Mutating an antibody Fv against a Polaribacter PrcB C-terminal domain-containing protein

The starting design is an antibody Fv with paired heavy and light variable domains: VH: EVQLQESGPSLVKPSQTLSLTCSVTGDSITSDLWSWIRKFPGNKLEYMGYINDGGKTKYHPSLKSRISITRDTSKNQYYLQLNSVTTEDTATYYCASNRNLVWGAGTTVTVSS VL: DIVLTQSPATLSVTPGDSVSLSCRASQSIRMFLHWYQQKSHESPRLLIKYASQSVSGIPSRFSGSGSGTDFTLSINSVETEDFGMYFCQQAIQFPLTFGGGTKLEIK

Its target is a PrcB C-terminal domain-containing protein from Polaribacter, or possibly one domain of it: MKTIIIFIFSIALLGCPKNVEGSFTNISKGNLFGNGSEGFIKENIVISSKSEWLLFLTKVDATNKVSKKFKKSINFSKETIVVAVDKVRNTGGFSIEIIEVLIEKNRLLIKVKSTAPKTFDMVTMAVMQPYHIIKIKNTNKKIKFLEQ

Predicted starting complex, target first:
């Protein structure tokens, strides 16, 4: 009787549908150098059209000209761009990363992780703003961000 | 805009402690990394050290035994102490913002008997 | 420590000349270099940040270039208010270091 109860409880914990891991393609991960003159705050951005992408490129290239390193070919009829932008940091050694895309029944969950340097003494003393840009397949699901 | 102003004595005797204050306006001292820099006669610049946004410090290795950088967040000020000064510590002392790359006006300190 | 070597030590020019000031690093500092101007009895004034980024309020005749170990500050058509000392500073690693300076003076 006790063993059957434990078994039923274990089955109930496993009875929830598992999320399906979605794929994504890295476009660029790096830093904007300077004091945040491009005007980004800590934010996540979904870009689903060429006109939105061109506006973003103008903004991100305002001082740093970083888009030369980006993958140039985006087909917005099939693809969506997702950007994670960290806050302006007083030193190097910080990063921001989209680490997981999960396909859920009613939403697409995008997990974003911010990382601080392990050893403060070994970082650059330049002001910078970390970012990560990926592309995913288009989705009709609501996109939700989870900050780690 | 952020502004920095140094204050303290212009003359210090050898073996004494040099104490300087940096008063910061236009920004919080908890939002930036704050530096002390000195300029020797002959225009040589030396980065002495900093206090960061979390209150942690790092010092130039040649000064590590003699230097202390502290802050008072309620006054929006940070401080330099340099112990056991010699005539070789005669310099113009600057405080500076690392985020904004803005310097104070500087204060000239002479170490002389 | 990263050594920054500025050349020339003194540069004598006539107003209206265009000039270039050199800063060389003992190892790669990527783009983490700042340029400052300092006139007599004044604090250092930031001219160029991160090798080539403009600074609000600085005349457009000032520009910066280079990366890695070799950096240049250019002044197109020097004006009389430009005479003074020029310093480079690296920001890649502690301790931060400065060049020895270039004095820009009237010929």
């Amino acid at each position: 009787m006790k063993t059957i109860i434990i078994f039923i409880f274990s089955i109930a914990l496993l009875g929830c549908p598992k999320n399906v891991e979605g794929s994504f393609t890295n476009i660029s991960k790096g830093n904007l150098f300077g004091n945040g003159s491009e005007g980004f705050i800590k934010e996540n951005i979904v870009i689903s059209s060429k006109s939105e992408w061109l506006l973003f490129l103008t903004k991100v290239d305002a001082t740093n000209k970083v888009s030369k390193k980006f993958k140039k070919s985006i087909n917005f009829s099939k693809e969506t761009i997702v950007v994670a932008v960290d806050k302006v940091r007083n030193t190097g050694g910080f990063s921001i990363e989209i680490i997981e895309v999960l396909i859920e029944k009613n939403r697409l969950l995008i997990k974003v992780k911010s990382t601080a340097p392990k050893t403060f003494d070994m970082v650059t003393m330049a002001v910078m703003q970390p970012y990560h840009i990926i592309k995913i397949k288009n989705t009709n699901k609501k996109i939700k961000f989870l900050e780690q | 805009e952020v502004q920095l102003q140094e204050s303290g004595p212009s003359l210090v005797k050898p073996s004494q402690t040099l104490s300087l204050t940096c008063s910061v306006t236009g920004d919080s001292i908890t939002s930036d990394l704050w530096s002390w820099i000195r300029k020797f006669p002959g225009n040589k610049l030396e980065y002495m050290g900093y206090i960061n946004d979390g209150g942690k410090t790092k010092y130039h290795p040649s000064l590590k035994s003699r230097i202390s950088i502290t802050r008072d967040t309620s006054k929006n000020q940070y401080y330099l102490q340099l112990n056991s000064v010699t005539t070789e510590d005669t310099a113009t002392y600057y405080c500076a913002s690392n985020r904004n790359l803005v310097w104070g006006a500087g204060t000239t300190v002479t170490v002389s008997s | 420590d990263i050594v920054l070597t500025q050349s020339p030590a003194t540069l004598s020019v006539t107003p209206g000349d265009s000039v270039s000031l050199s800063c060389r690093a003992s190892q790669s500092i990527r783009m983490f270099l700042h340029w400052y101007q300092q006139k007599s009895h004044e604090s250092p004034r930031l001219l160029i940040k991160y090798a080539s980024q403009s600074v609000s309020g600085i005349p457009s005749r000032f520009s910066g270039s280079g990366s890695g170990t070799d950096f240049t500050l250019s002044i197109n058509s020097v004006e009389t208010e430009d005479f003074g000392m020029y310093f480079c500073q690296q920001a890649i690693q502690f301790p931060l270091t400065f060049g020895g300076g270039t004095k820009l003076e009237i010929k």

Nothing here is measured experimentally; all structures and binding effects are computational predictions. Binder residues carry H: (heavy) or L: (light), and target residues have no prefix. Numbering runs sequentially along each chain.

The Fv sits mostly on target loops. Met125 lies against H:Leu33, H:Tyr47, H:Tyr50 and L:Leu96, while its backbone hydrogen-bonds to H:Asn98 and L:Ala91. H:Arg99 reaches Val88, Asn90 and Val127, and H:Lys58 bonds to the Asp121 backbone. L:Met31, L:Phe32 and L:Tyr50 gather around Phe33.

Mutant 1. Predicted binding after H:p.Asn52Trp and L:p.Ala91Gln: improved. In CDR-H2, the asparagine's contact with Phe120 gives way to tryptophan packing against Thr91. In CDR-L3, glutamine still bonds to the Met125 backbone, but also rests against Met125 and Ala126 and makes a backbone bond with the latter. The larger side chains may fill the interface better, though their contributions cannot be separated. This mutant becomes the current lead.

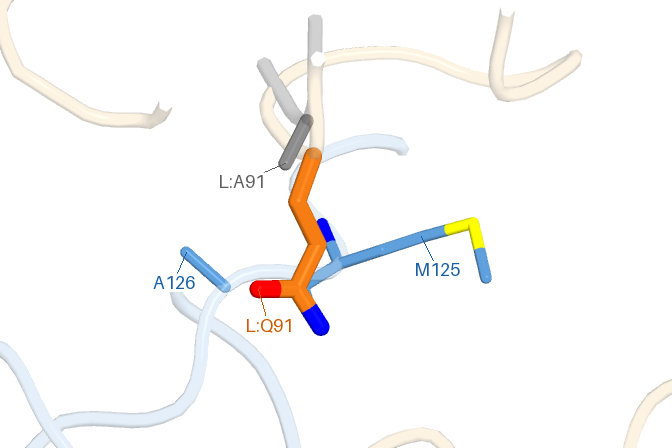
L:p.Ala91Gln beside Met125 and Ala126, with the old side chain gray, the new one orange and target residues blue. Throughout, dashed lines are the polar contacts of just the one model drawn; the text counts only contacts that most of the models share.

Mutant 2. Should the binder carry H:p.Arg99Leu and L:p.Gln91Val, its affinity is predicted to fall sharply. In the current lead, the CDR-H3 arginine lies against Asn35 and Val127, and the glutamine holds Met125 and Ala126. Both replacements are shorter and nonpolar, but no reliable complex emerges to show their contacts. Neither is kept.

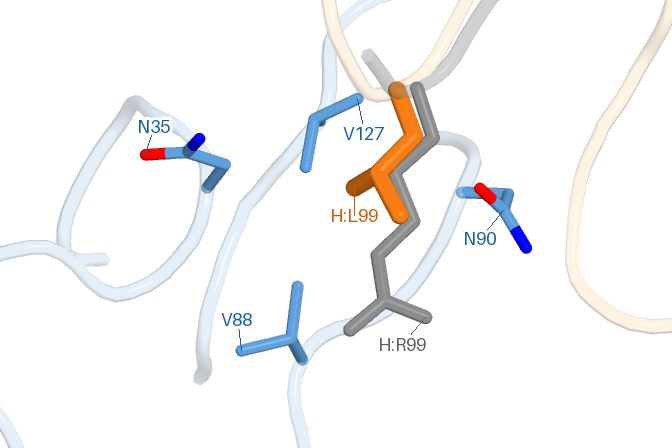
H:p.Arg99Leu with target Asn35, Val88, Asn90 and Val127.

Mutant 3. H:p.Ser31Pro with H:p.Trp52Asp on the target: a large predicted impairment. Proline could constrain the CDR-H1 backbone where serine bonds to Asn90, while aspartate replaces the broad ring against Thr91 with a small charged group. The binder cannot be placed with confidence, so both explanations remain guesses. The current lead stands.

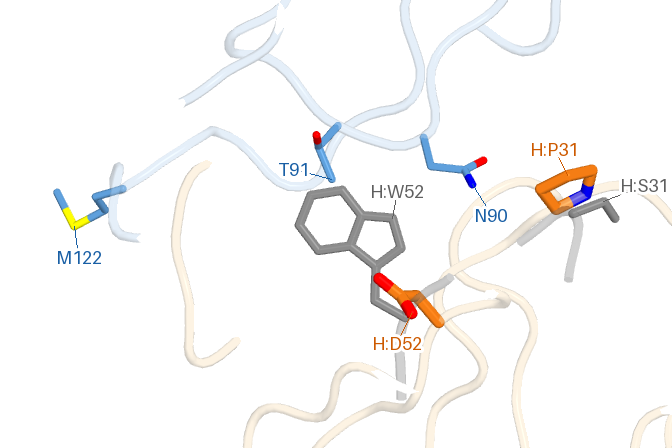
H:p.Trp52Asp and H:p.Ser31Pro with target Asn90, Thr91 and Met122.

Mutant 4. Modelling H:p.Asn98His and L:p.Ile92Phe suggests better binding. The CDR-H3 histidine preserves asparagine's bond to the Met125 backbone, adds one to the Asn90 backbone and presses against both residues. In CDR-L3, isoleucine only grazes Val123 through Met125, whereas phenylalanine covers Thr124 and makes a backbone bond with Met125. Asn90 also gains contact with H:Leu33 but loses its bond to H:Ser31. Either ring may tighten the fit, and both are carried forward.

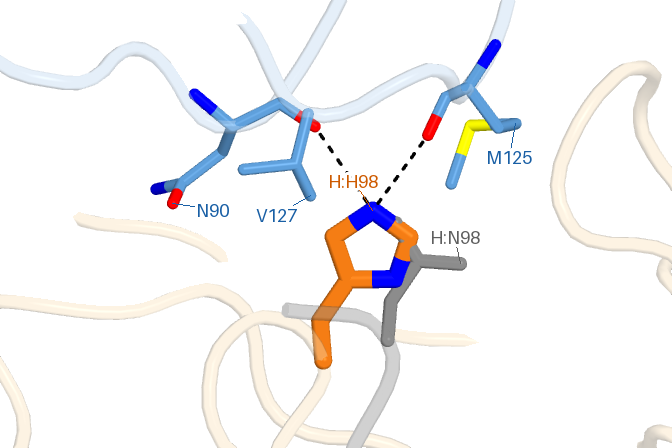
H:p.Asn98His with target Asn90, Met125 and Val127.

Mutant 5. For H:p.His98Ser and L:p.Tyr50His, the predicted direction of binding is steeply downward. Serine is probably too short to bridge Asn90 and Met125 as histidine does, and the CDR-L2 tyrosine against Gly34 becomes a smaller, more polar ring. No dependable binding geometry is found, and the blame cannot be divided. Both are dropped.

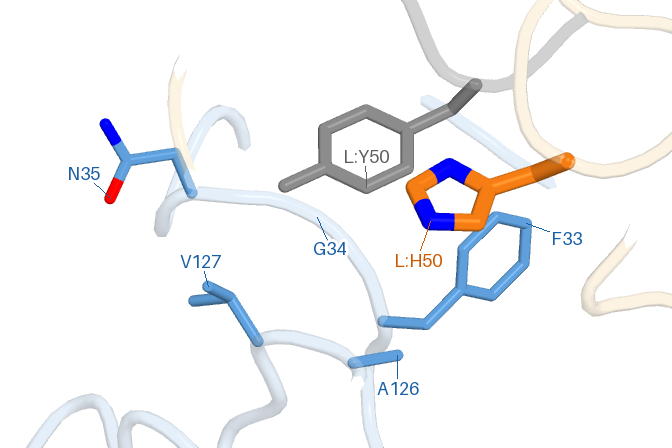
L:p.Tyr50His with target Phe33, Gly34, Asn35, Ala126 and Val127.

Mutant 6. Predicted binding after H:p.Ser31Lys and H:p.Tyr50Ile: improved. Lysine, like the serine in the current lead, only brushes Asn90, and the CDR-H2 isoleucine touches Met125 less than tyrosine does, so direct contacts do not explain the gain. Rearranged neighbours might: H:Trp52 leaves Asn90 and the target's Phe94 for Met125, which H:Leu33 releases. L:Phe32 also reaches Thr124, and L:Gln53 bonds to the Phe33 backbone. Both mutations join the current lead.

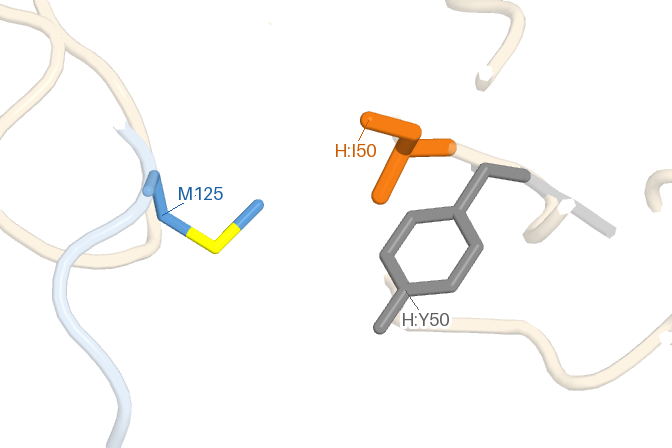
H:p.Tyr50Ile with target Met125.

Mutant 7. Should the binder carry H:p.Arg99Leu alone, its affinity is expected to fall sharply. Arginine hydrogen-bonds to Asn35 and Asn90 while lying along Asn35, Val88 and Val127. Leucine retains only the Val127 contact, and neighbouring H:Asn100 loses its bond to Asn35. This mixed polar and greasy patch seems to suit a long hydrocarbon stem with a hydrogen-bonding tip. Arginine stays.

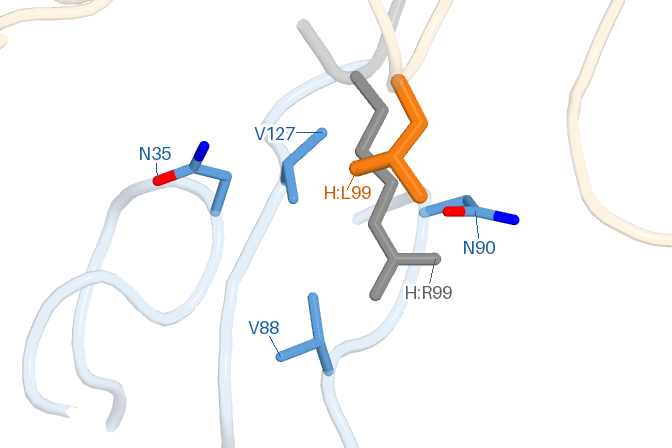
H:p.Arg99Leu among target Asn35, Val88, Asn90 and Val127.

Mutant 8. H:p.Lys58Ile on the target: a large predicted impairment. The CDR-H2 lysine donates a hydrogen bond to the Asp121 backbone, whereas isoleucine finds no lasting partner. L:Phe94 also slips off Met125. This single mutation suggests that lysine's reach and terminal amine help secure the loop bearing Asp121 and Met125. The current lead is unchanged.

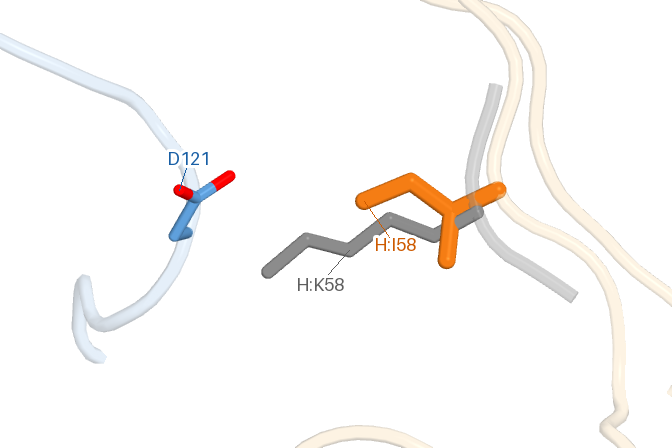
H:p.Lys58Ile with target Asp121.

Mutant 9. Modelling H:p.Asp53Asn and H:p.Arg99Leu suggests poorer binding. The CDR-H2 aspartate's faint contact with Asn90 disappears with asparagine. Leucine now rests on Val88 and Asn90 and bonds to Asn35 through its backbone, but cannot reproduce arginine's side-chain bonds. The bonds from H:Lys58 to Asp121 and H:Asn100 to Asn35 also go. The setback is milder than with leucine alone, for no clear reason. Neither mutation is kept.

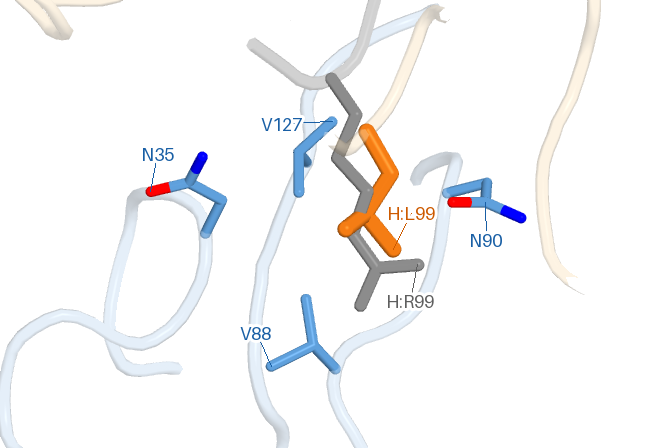
H:p.Arg99Leu shown with target Asn35, Val88, Asn90 and Val127.

Mutant 10. For L:p.Tyr50Phe and L:p.Phe94Ile, the predicted direction of binding is downward. Removing tyrosine's hydroxyl forfeits a bond to the Val127 backbone, and the ring's contacts move from Phe33 and Gly34 to Gly34, Asn35 and Val127. The CDR-L3 isoleucine still meets Met125. H:Lys58 trades its backbone bond with Asp121 for a salt bridge, while H:Arg99 loses side-chain bonds to Asn35 and Asn90, so the cost may be indirect. The current lead stands.

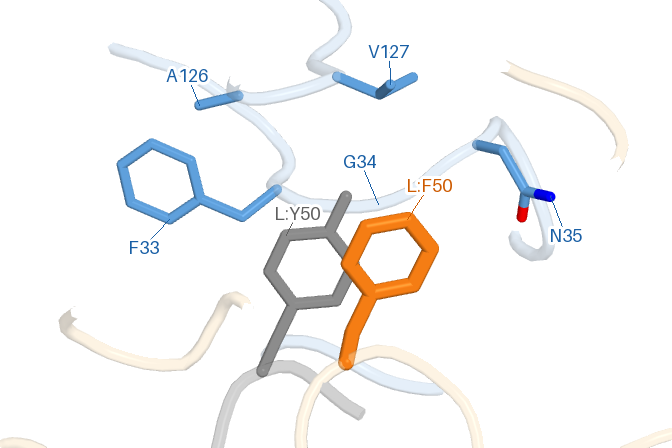
L:p.Tyr50Phe with target Phe33, Gly34, Asn35, Ala126 and Val127.

Mutant 11. Predicted binding after H:p.Leu33Asn and L:p.Phe94Ala: greatly reduced. The CDR-H1 asparagine keeps leucine's contact with Asn90 and adds a hydrogen bond, but alanine scarcely reaches Met125, where phenylalanine packs. H:Lys58 loses its bond to Asp121, as do H:Arg99 and H:Asn100 theirs to Asn35. These losses plausibly outweigh the added bond, though neither mutation is tested alone. Both are discarded.

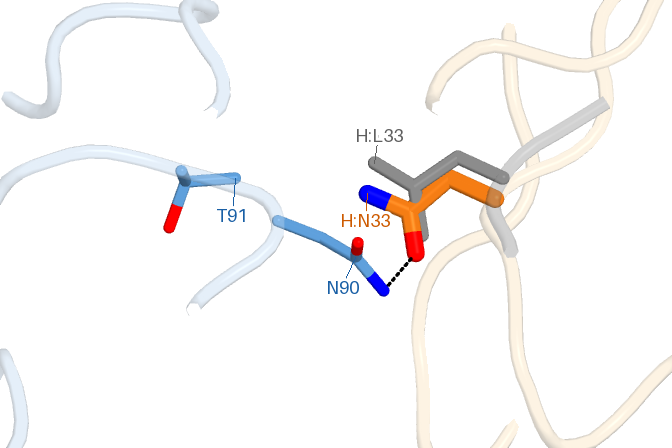
H:p.Leu33Asn with target Asn90 and Thr91.

Mutant 12. Should the binder carry L:p.Tyr50Ile, its affinity is predicted to rise. Tyrosine lies against Phe33 and Gly34 and bonds to the Val127 backbone, while isoleucine merely skims Phe33 and Gly34. The contacts do not explain the gain. They do suggest that the Val127 bond is dispensable, making its loss a weak explanation for mutant 10. This becomes the current lead.

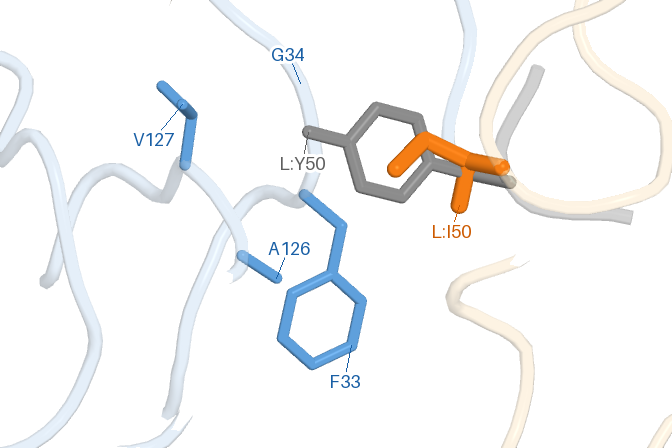
L:p.Tyr50Ile with target Phe33, Gly34, Ala126 and Val127.

Mutant 13. H:p.Ile50Val with H:p.Arg99Tyr on the target: a large predicted impairment. Valine, like isoleucine, hardly meets Met125. Tyrosine preserves arginine's packing against Asn35, Val88 and Val127 and bonds to the Asn35 backbone, but gives up the bonds to Asn90 and the Val88 backbone. Covering the same surface may therefore be insufficient, although valine could share the blame. Neither is adopted.

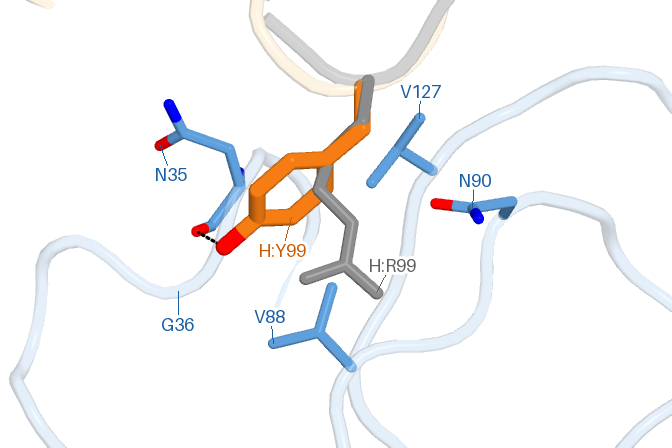
H:p.Arg99Tyr with target Asn35, Gly36, Val88, Asn90 and Val127.

Mutant 14. Modelling H:p.Arg99His and L:p.Arg30Glu suggests much poorer binding. Histidine still bonds to Asn90 and touches Asn35 and Val88, but misses Val127 and the Val88 backbone bond, perhaps for lack of length. In CDR-L1, glutamate reverses the charge and loses arginine's glancing contact with Phe33. Either mutation could contribute, and the current lead remains.

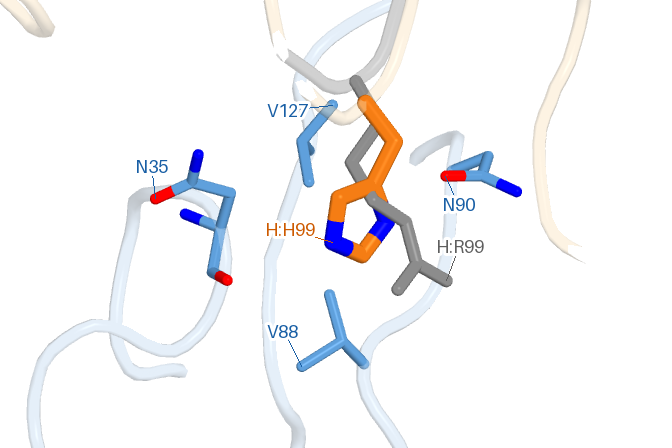
H:p.Arg99His with target Asn35, Val88, Asn90 and Val127.

Mutant 15. For L:p.Phe32Met and L:p.Gln53Lys, the predicted direction of binding is steeply downward. The CDR-L1 methionine keeps phenylalanine's contacts with Phe33 and Ala126 but loses Thr124. In CDR-L2, lysine abandons glutamine's bond to the Phe33 backbone for bonds to Thr63 and the Ala62 backbone. L:Arg30 also ends up near the like-charged Lys69. Lost aromatic packing or charge repulsion might be responsible. Neither mutation is kept.

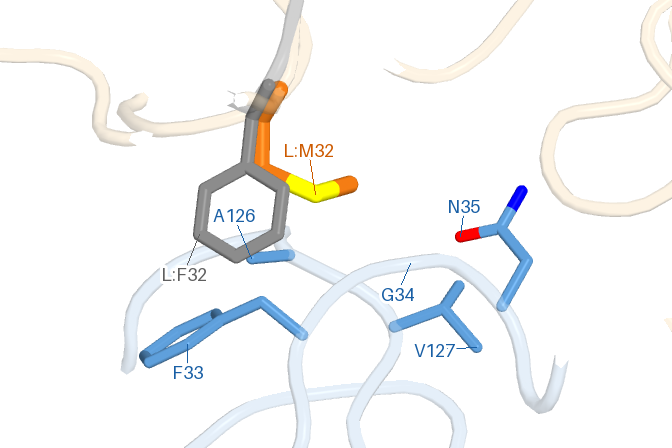
L:p.Phe32Met, with the old binder laid onto the new pose, beside target Phe33, Gly34, Asn35, Ala126 and Val127.

The best design overall is mutant 12, with a confidently modelled interface and far better predicted binding than the start. It carries H:p.Ser31Lys, H:p.Tyr50Ile, H:p.Asn52Trp, H:p.Asn98His, L:p.Tyr50Ile, L:p.Ala91Gln and L:p.Ile92Phe.

Its sequence is: VH: EVQLQESGPSLVKPSQTLSLTCSVTGDSITKDLWSWIRKFPGNKLEYMGIIWDGGKTKYHPSLKSRISITRDTSKNQYYLQLNSVTTEDTATYYCASHRNLVWGAGTTVTVSS VL: DIVLTQSPATLSVTPGDSVSLSCRASQSIRMFLHWYQQKSHESPRLLIKIASQSVSGIPSRFSGSGSGTDFTLSINSVETEDFGMYFCQQQFQFPLTFGGGTKLEIK

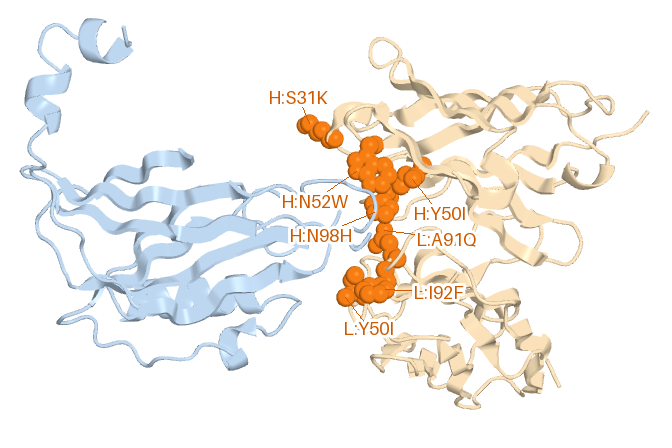
The whole final complex, with the target pale blue, the binder pale orange and side chains that differ from the start as orange spheres.

For this target, the predictions favor surrounding Met125 and its neighbours with aromatic and aliphatic side chains (H:Trp52, L:Phe32, L:Phe92, L:Phe94 and L:Leu96), while H:His98 and L:Gln91 combine packing with bonds to that loop's backbone. Most support for this comes from paired mutations. Single mutations make a firmer case for two long hydrogen-bond donors: H:Arg99, spanning Asn35, Val88, Asn90 and Val127, and H:Lys58, reaching the Asp121 backbone.

The predictions also favor isoleucine over tyrosine at position 50 of both chains despite its sparser contacts, although only the light-chain mutation is tested alone. They argue against leucine at H:99 and isoleucine at H:58 and, less directly, against rings at H:99 or smaller replacements for the large side chains around Met125.